# Nanobody mutations at the surface of a Uma2 family endonuclease

The starting nanobody covered a largely hydrophobic surface on a Uma2 family endonuclease from Cyanophyceae, made up of an exposed strand near the N terminus, a neighboring helix and a loop near the C terminus. All structures were modeled, so every binding effect here is a prediction rather than a measurement.

Target sequence: MNLAPDFVIEIRSKNDSLAKLKAKMEEYISNGVQLGWLIDSKNQQAFVYRRDGSITQYPATAILSGEDVVPGFNLLLTKLL

Starting nanobody: QVQLVESVGGLVQPGDSLRLSCAASGPTFRLYAMAWFRQVPGKEREFVSHILGEDYTKYADSVEGRFTISRDSAKRTVYLQMNTLAPEDTAAYYCAAAGKRIVFGRRAEDYDSWGQGTLVTVSS

Predicted structure:
């Protein structure tokens, strides 16, 4: 039995297309990933993708939460950006 | 580029403890999610434990309560403390890292960097 991972973080490097990474995040969600973070260091932003299809954009000053998927896990974006 | 090197395993008796370490090289964010897997000859690699960041951990049911994954970020090393070992724990143990993307999953396919493996044998 193949289980999709619960949680994925994609970090955009300077040579990565944002549009291609956004498409990859949508593919993860459609394949069963419950929570995904796309961290866009080039544009100083992040996107949170959820299994219900919602997508939330956050500024570089935000704290991203693992929500109920990775409970208690938080990431201060300034540590990565 | 990530390189992972496991400590030497060993031959132990049932009930003994053994600690494995995995020395890692590479950019810190490539090592953010790391895992231990094990493999008995003729079988696929089996998830043992993984760690995300400093201390978010999960375990396979078969080892929970007996094994502990931890890390020392200053030494870039991940550990697997194995207590109350039984013959069923005999396997090659592999350290793994998610690498280019950070994935917190239980499948071997979720990890793109691997150590060479180290044998742990528990006498029957």

Residues are numbered sequentially along each chain, without an antibody numbering scheme. The binder's CDR3 lay along the strand, where its I102 and F104 made backbone hydrogen bonds to target I9 and F7. From CDR1, F29 rested on target I11, while binder Y32, L52 and Y56 gathered around target F73. All mutations are in the binder, and each variant was made from the running best, initially this design.

1. Bearing K58N+R101P+G105I+R107W, the binder was predicted to bind the target much less strongly. The variant could not be placed reliably, so its contacts are unknown. Binder R101 had lain against target E10 and hydrogen-bonded to Y28, and binder R107 had held target L3; the other two positions had no regular partner. Proline may suit a strand-pairing segment poorly, but no single mutation could be blamed.

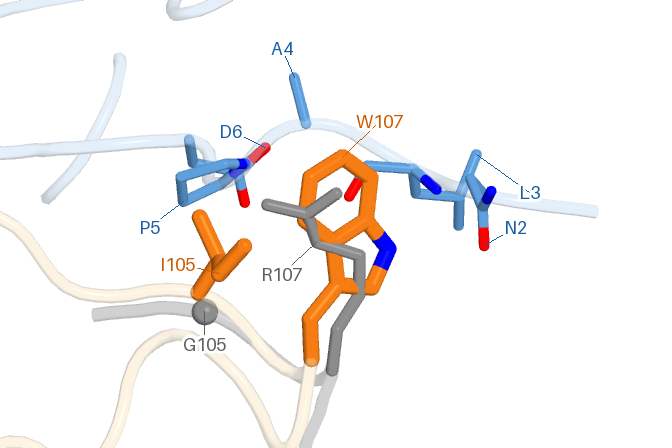
R107W and G105I near target L3, A4 and P5, overlaid on the earlier pose, with old side chains gray, new ones orange and target residues blue. These views use one predicted model apiece and draw its polar contacts as dashes; the discussion ignores those that don't recur across predictions.

2. Computationally, the binder carrying R107D bound unfavorably compared with the running best. The arginine, in CDR3, had leaned on target L3 and hydrogen-bonded to its backbone. Aspartate is shorter and cannot donate such a bond, a plausible cause in this design, although the variant's position on the target was uncertain.

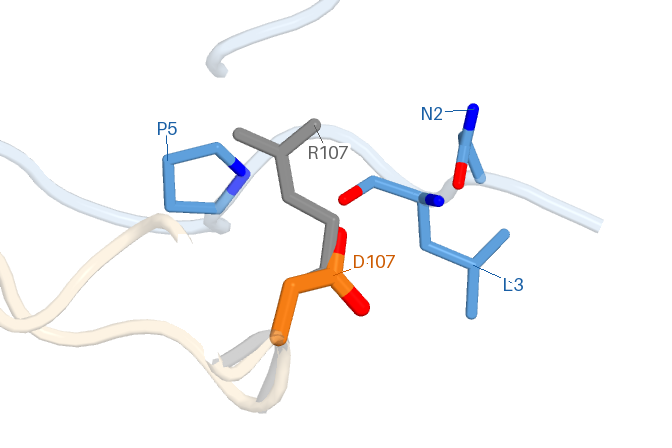
R107D beside target N2, L3 and P5, overlaid on the earlier pose.

3. With Y56F+V103L+R107G+D110E in place, predicted binding fell, and no dependable binding mode emerged. Binder Y56 had covered target V70 and F73, while binder V103 touched target P5 and D110 only grazed it. Three mutations were conservative, whereas glycine removed the side chain that reached target L3. Their effects could not be separated.

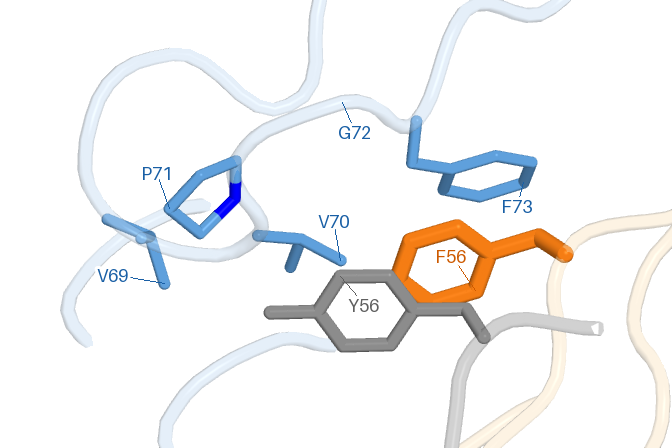
Y56F at the target loop from V69 to F73.

4. For the binder carrying Y56I+R101D, the predicted association was disfavored relative to the running best. Isoleucine replaced the CDR2 ring over target V70 and F73, and aspartate put a negative charge where arginine had met target E10. Repulsion is a reasonable guess, but the modeled complex was too uncertain to confirm it.

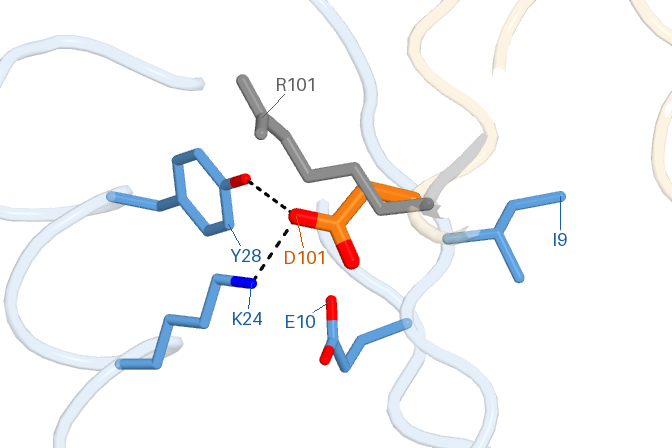
R101D near target E10, K24 and Y28.

5. Bearing Y56Q+K58S, the binder was expected to bind less strongly. Both mutations lay in CDR2, where K58 had made no lasting contact and Y56 had covered target V70 and F73. Glutamine offers less nonpolar surface than tyrosine, but without a trustworthy placement neither mutation could be singled out.

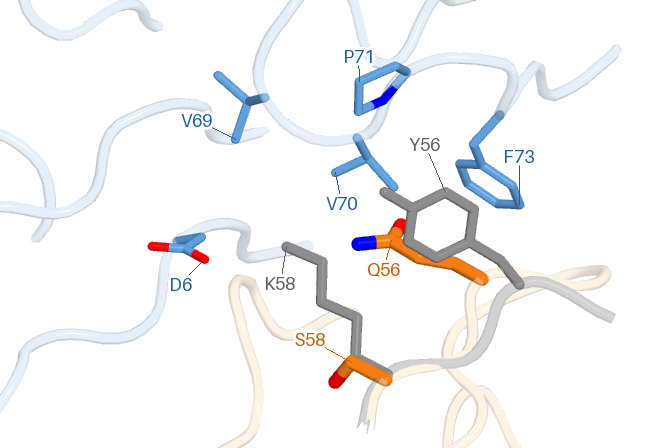
Y56Q and K58S near target V70, P71 and F73, overlaid on the earlier pose.

6. Computationally, the binder carrying R101M compared unfavorably with the running best, and its orientation was unresolved. Methionine keeps a long, flexible chain but lacks the charged group that complements target E10 and can donate a hydrogen bond to target Y28. This single mutation suggested that the polar tip of the arginine mattered.

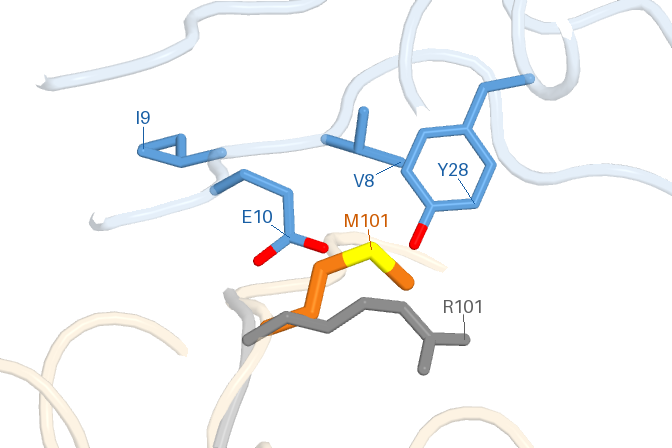
R101M beside target I9, E10 and Y28.

7. With Y56S in place, predicted binding stayed about level. Serine gave up the tyrosine's packing on target V70 and F73 but hydrogen-bonded to the backbone of target P71. Elsewhere, binder F104 gained a backbone bond to target D6, and binder R101 came close to the like-charged target K24. The gains and losses apparently balanced, and the starting design remained the running best.

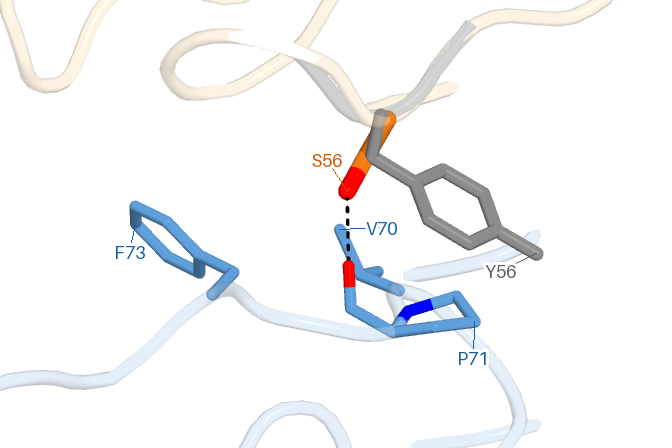
Y56S near target V70, P71 and F73, with the old binder overlaid on the new pose.

8. For the binder carrying Y32V+L52V+V103F+G105R, the predicted association was strongly favored over the running best, and the pose shifted. In CDR1, position 32 left target F73 for I11 and L80, while binder V52 kept target F73 but released F7. In CDR3, F103 extended beyond target P5 to V8 and Y28, and R105 added a contact with P5. Binder K100 gained a backbone bond to target I11, binder R101 formed a salt bridge with target E10, and binder F104 reached target F73. F104 lost its backbone bond to target F7, and binder R107 let go of target L3. Smaller side chains at 32 and 52 and larger ones in CDR3 may together have reseated the binder along the strand. All four mutations were carried forward.

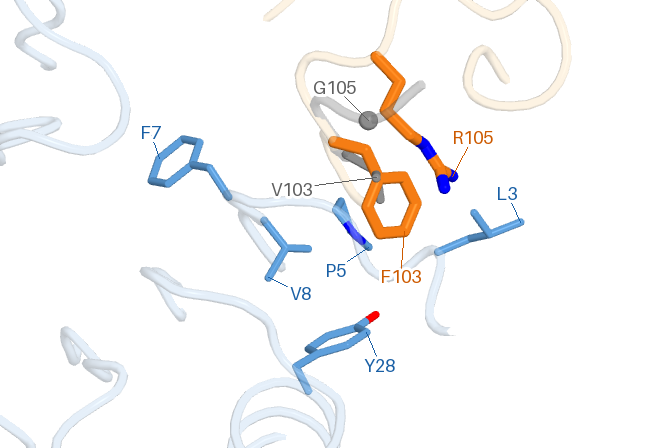
V103F and G105R near target P5, V8 and Y28.

9. Bearing Y56L, the binder was predicted to bind less strongly. Leucine still touched target V70 and F73 but missed G72, which the tyrosine had also covered. Binder F104 lost target V70 and F73 too, and a new salt bridge from binder K100 to target D16 evidently did not compensate. In this pose, the flat ring probably fitted the loop better than a branched chain.

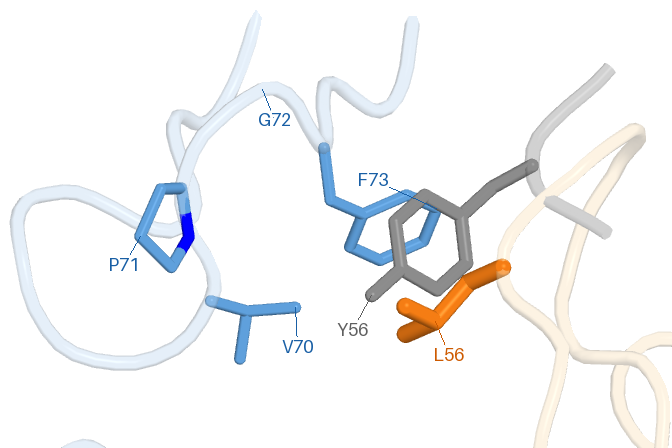
Y56L against target V70, P71, G72 and F73.

10. Computationally, the binder carrying F103Y+E109I bound favorably compared with the running best. The tyrosine kept the ring's contacts with target P5, V8 and Y28 and added a hydrogen bond to Y28. Binder F29 also reached target S13, and binder K100 settled against target I11 and formed a salt bridge with D16. Position 109 had no consistent target contact before or after, making the hydroxyl the more obvious explanation, though it was not tested alone. Both mutations were kept.

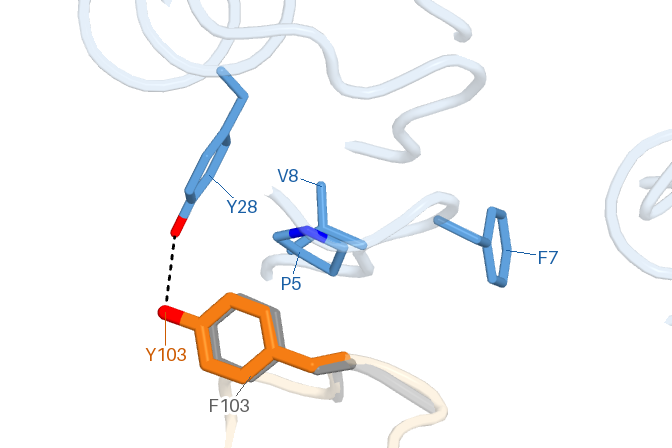
F103Y among target P5, F7, V8 and Y28.

11. With K100Y in place, predicted binding fell. Tyrosine preserved the backbone bond and packing at target I11 and added S13, but could not replace the lysine's salt bridge to target D16. Binder F29 lost target S13, and binder Y103 lost both its hydrogen bond and its packing with target Y28. A positive charge seemed more useful here than a ring.

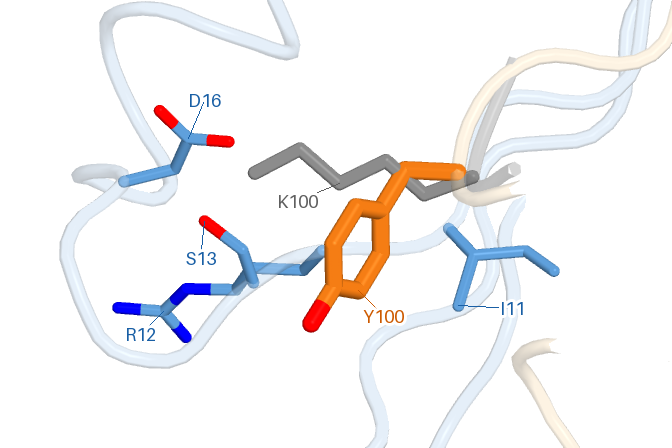
K100Y near target I11, S13 and D16.

12. For the binder carrying E54W, the predicted association was disfavored relative to the running best. The CDR2 glutamate had only brushed target K79, whereas tryptophan lay against L75, K79 and L80. However, binder F29 lost target S13, binder K100 stopped packing on target I11, and binder Y103 lost its hydrogen bond to target Y28. Added bulk at the edge may have loosened the fit elsewhere.

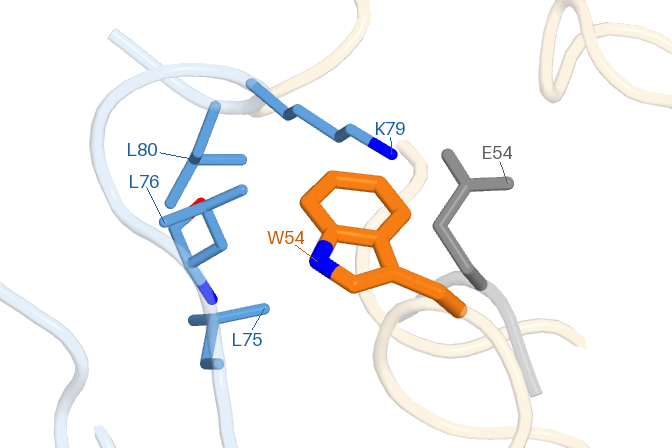
W54 from the E54W mutation beside target L75, K79 and L80.

13. Bearing F29Y+F104Q, the binder was expected to bind much less strongly, and no credible complex was obtained. Binder F29 had touched target I11 and S13, and binder F104 had sat among target F7, I9, V70 and F73. A polar amide in that hydrophobic cluster was the likelier problem, although the added hydroxyl at 29 could have contributed.

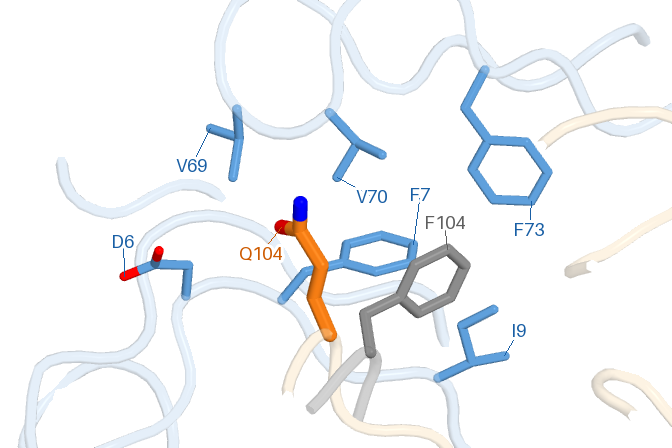
F104Q among target F7, I9, V70 and F73.

14. Computationally, the binder carrying V52I+R101Y compared very unfavorably with the running best. Isoleucine enlarged the side chain facing target F73, and tyrosine removed the charge that paired with target E10. The new contacts could not be established, but the outcome was consistent with the earlier replacements of binder R101.

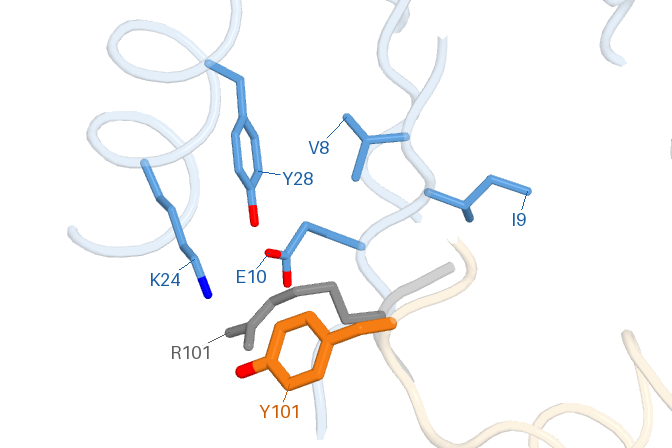
R101Y near target E10, K24 and Y28.

15. With F104L in place, predicted binding rose. Leucine kept target F7 and F73 but no longer reached I9 or V70, and binder Y103 stopped packing against target Y28 while keeping the hydrogen bond. The contacts, which only decreased, did not explain the gain; a smaller hydrophobic side chain may simply have fitted more easily. This variant became the running best.

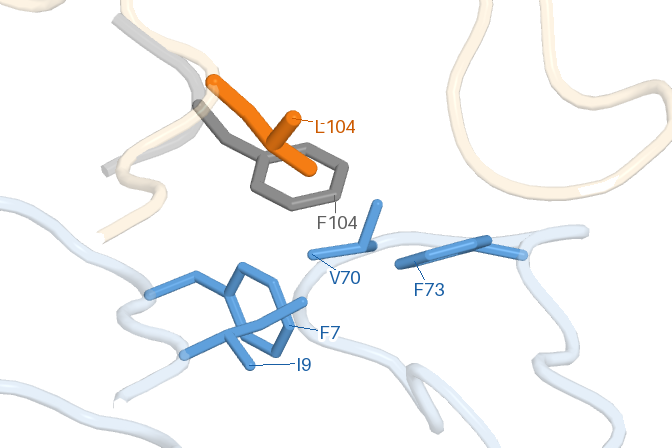
F104L beside target F7, I9, V70 and F73.

16. For the binder carrying V52L+Y103V+L104F+R107Q, the predicted association was strongly disfavored relative to the running best. The first three mutations restored starting residues. Binder L52 still met target F73, and binder F104 regained target V70, but binder V103 kept only target P5 and V8, with no hydrogen bond to Y28. Position 107 remained without a regular partner, and binder V32 and K100 both stopped packing on target I11. Losing the tyrosine and undoing F104L probably both contributed.

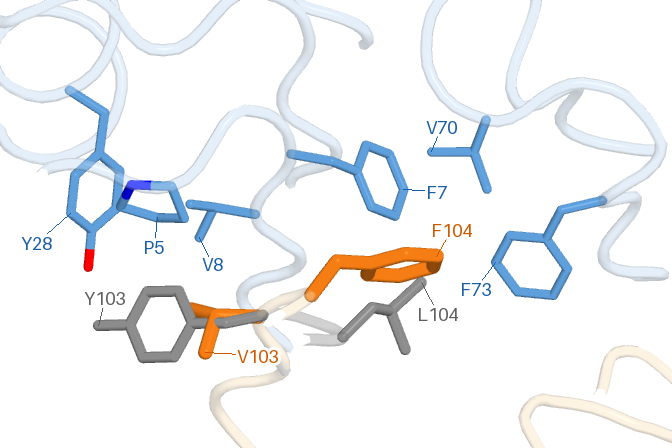
Y103V and L104F near target P5, F7, V8, Y28, V70 and F73.

17. Bearing E54T+Y56D, the binder was predicted to bind much less strongly and had no well-defined placement. Binder E54 had been marginal, only skimming target K79, whereas binder Y56 had covered target V70, G72 and F73. Putting a carboxylate against that nonpolar loop was the more plausible cause, though it was not isolated.

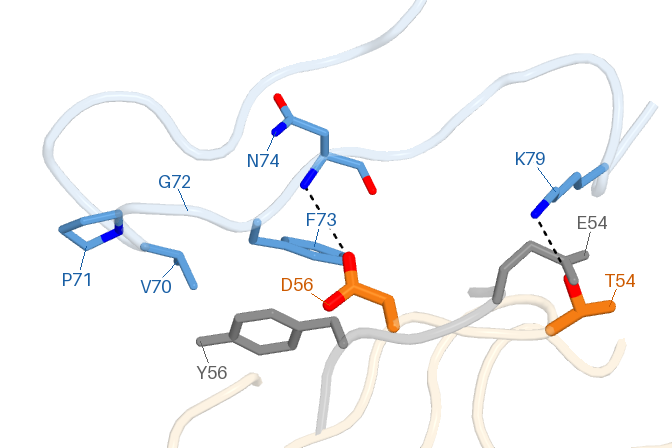
Y56D and E54T near target V70, G72, F73 and K79.

The best design overall was variant 15, carrying Y32V+L52V+V103Y+F104L+G105R+E109I relative to the start. Its interface was modeled with confidence, and its predicted binding was much stronger than that of the starting nanobody.

Final nanobody: QVQLVESVGGLVQPGDSLRLSCAASGPTFRLVAMAWFRQVPGKEREFVSHIVGEDYTKYADSVEGRFTISRDSAKRTVYLQMNTLAPEDTAAYYCAAAGKRIYLRRRAIDYDSWGQGTLVTVSS

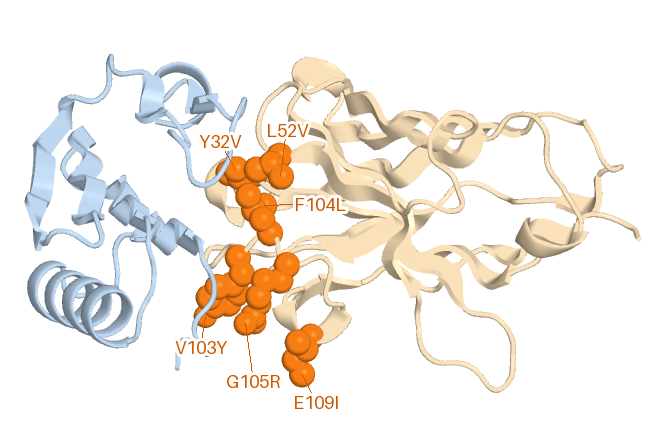
The final complex, with the target pale blue, the binder pale orange and side chains that differ from the start as orange spheres.

The predictions favored a binder whose CDR3 paired with the target's exposed strand, through backbone bonds from binder K100 to target I11 and from binder I102 to target I9. Positive side chains suited the acidic residues alongside: lysine at 100 for target D16, and arginine at 101 for target E10 and Y28, despite the nearby K24. At binder position 103, the favored designs had a ring over target P5 and V8, best of all a tyrosine hydrogen-bonded to target Y28. At 104, leucine was preferred to phenylalanine against target F7 and F73.

Around this core, the favored arrangement had binder F29 on target I11 and S13, compact valines at binder 32 and 52 facing target I11, L80 and F73, and binder R105 on target P5, although none was tested alone. Tyrosine at binder 56 suited the target loop from V70 to F73, with serine an even trade in the starting design. The predictions argued against removing the positive charge at 100 or 101, placing tryptophan at 54 or leucine at 56 and, less certainly, introducing a polar residue at 104 or an acidic one at 56. Extra contacts helped little when they came at the expense of those around target I11 and Y28.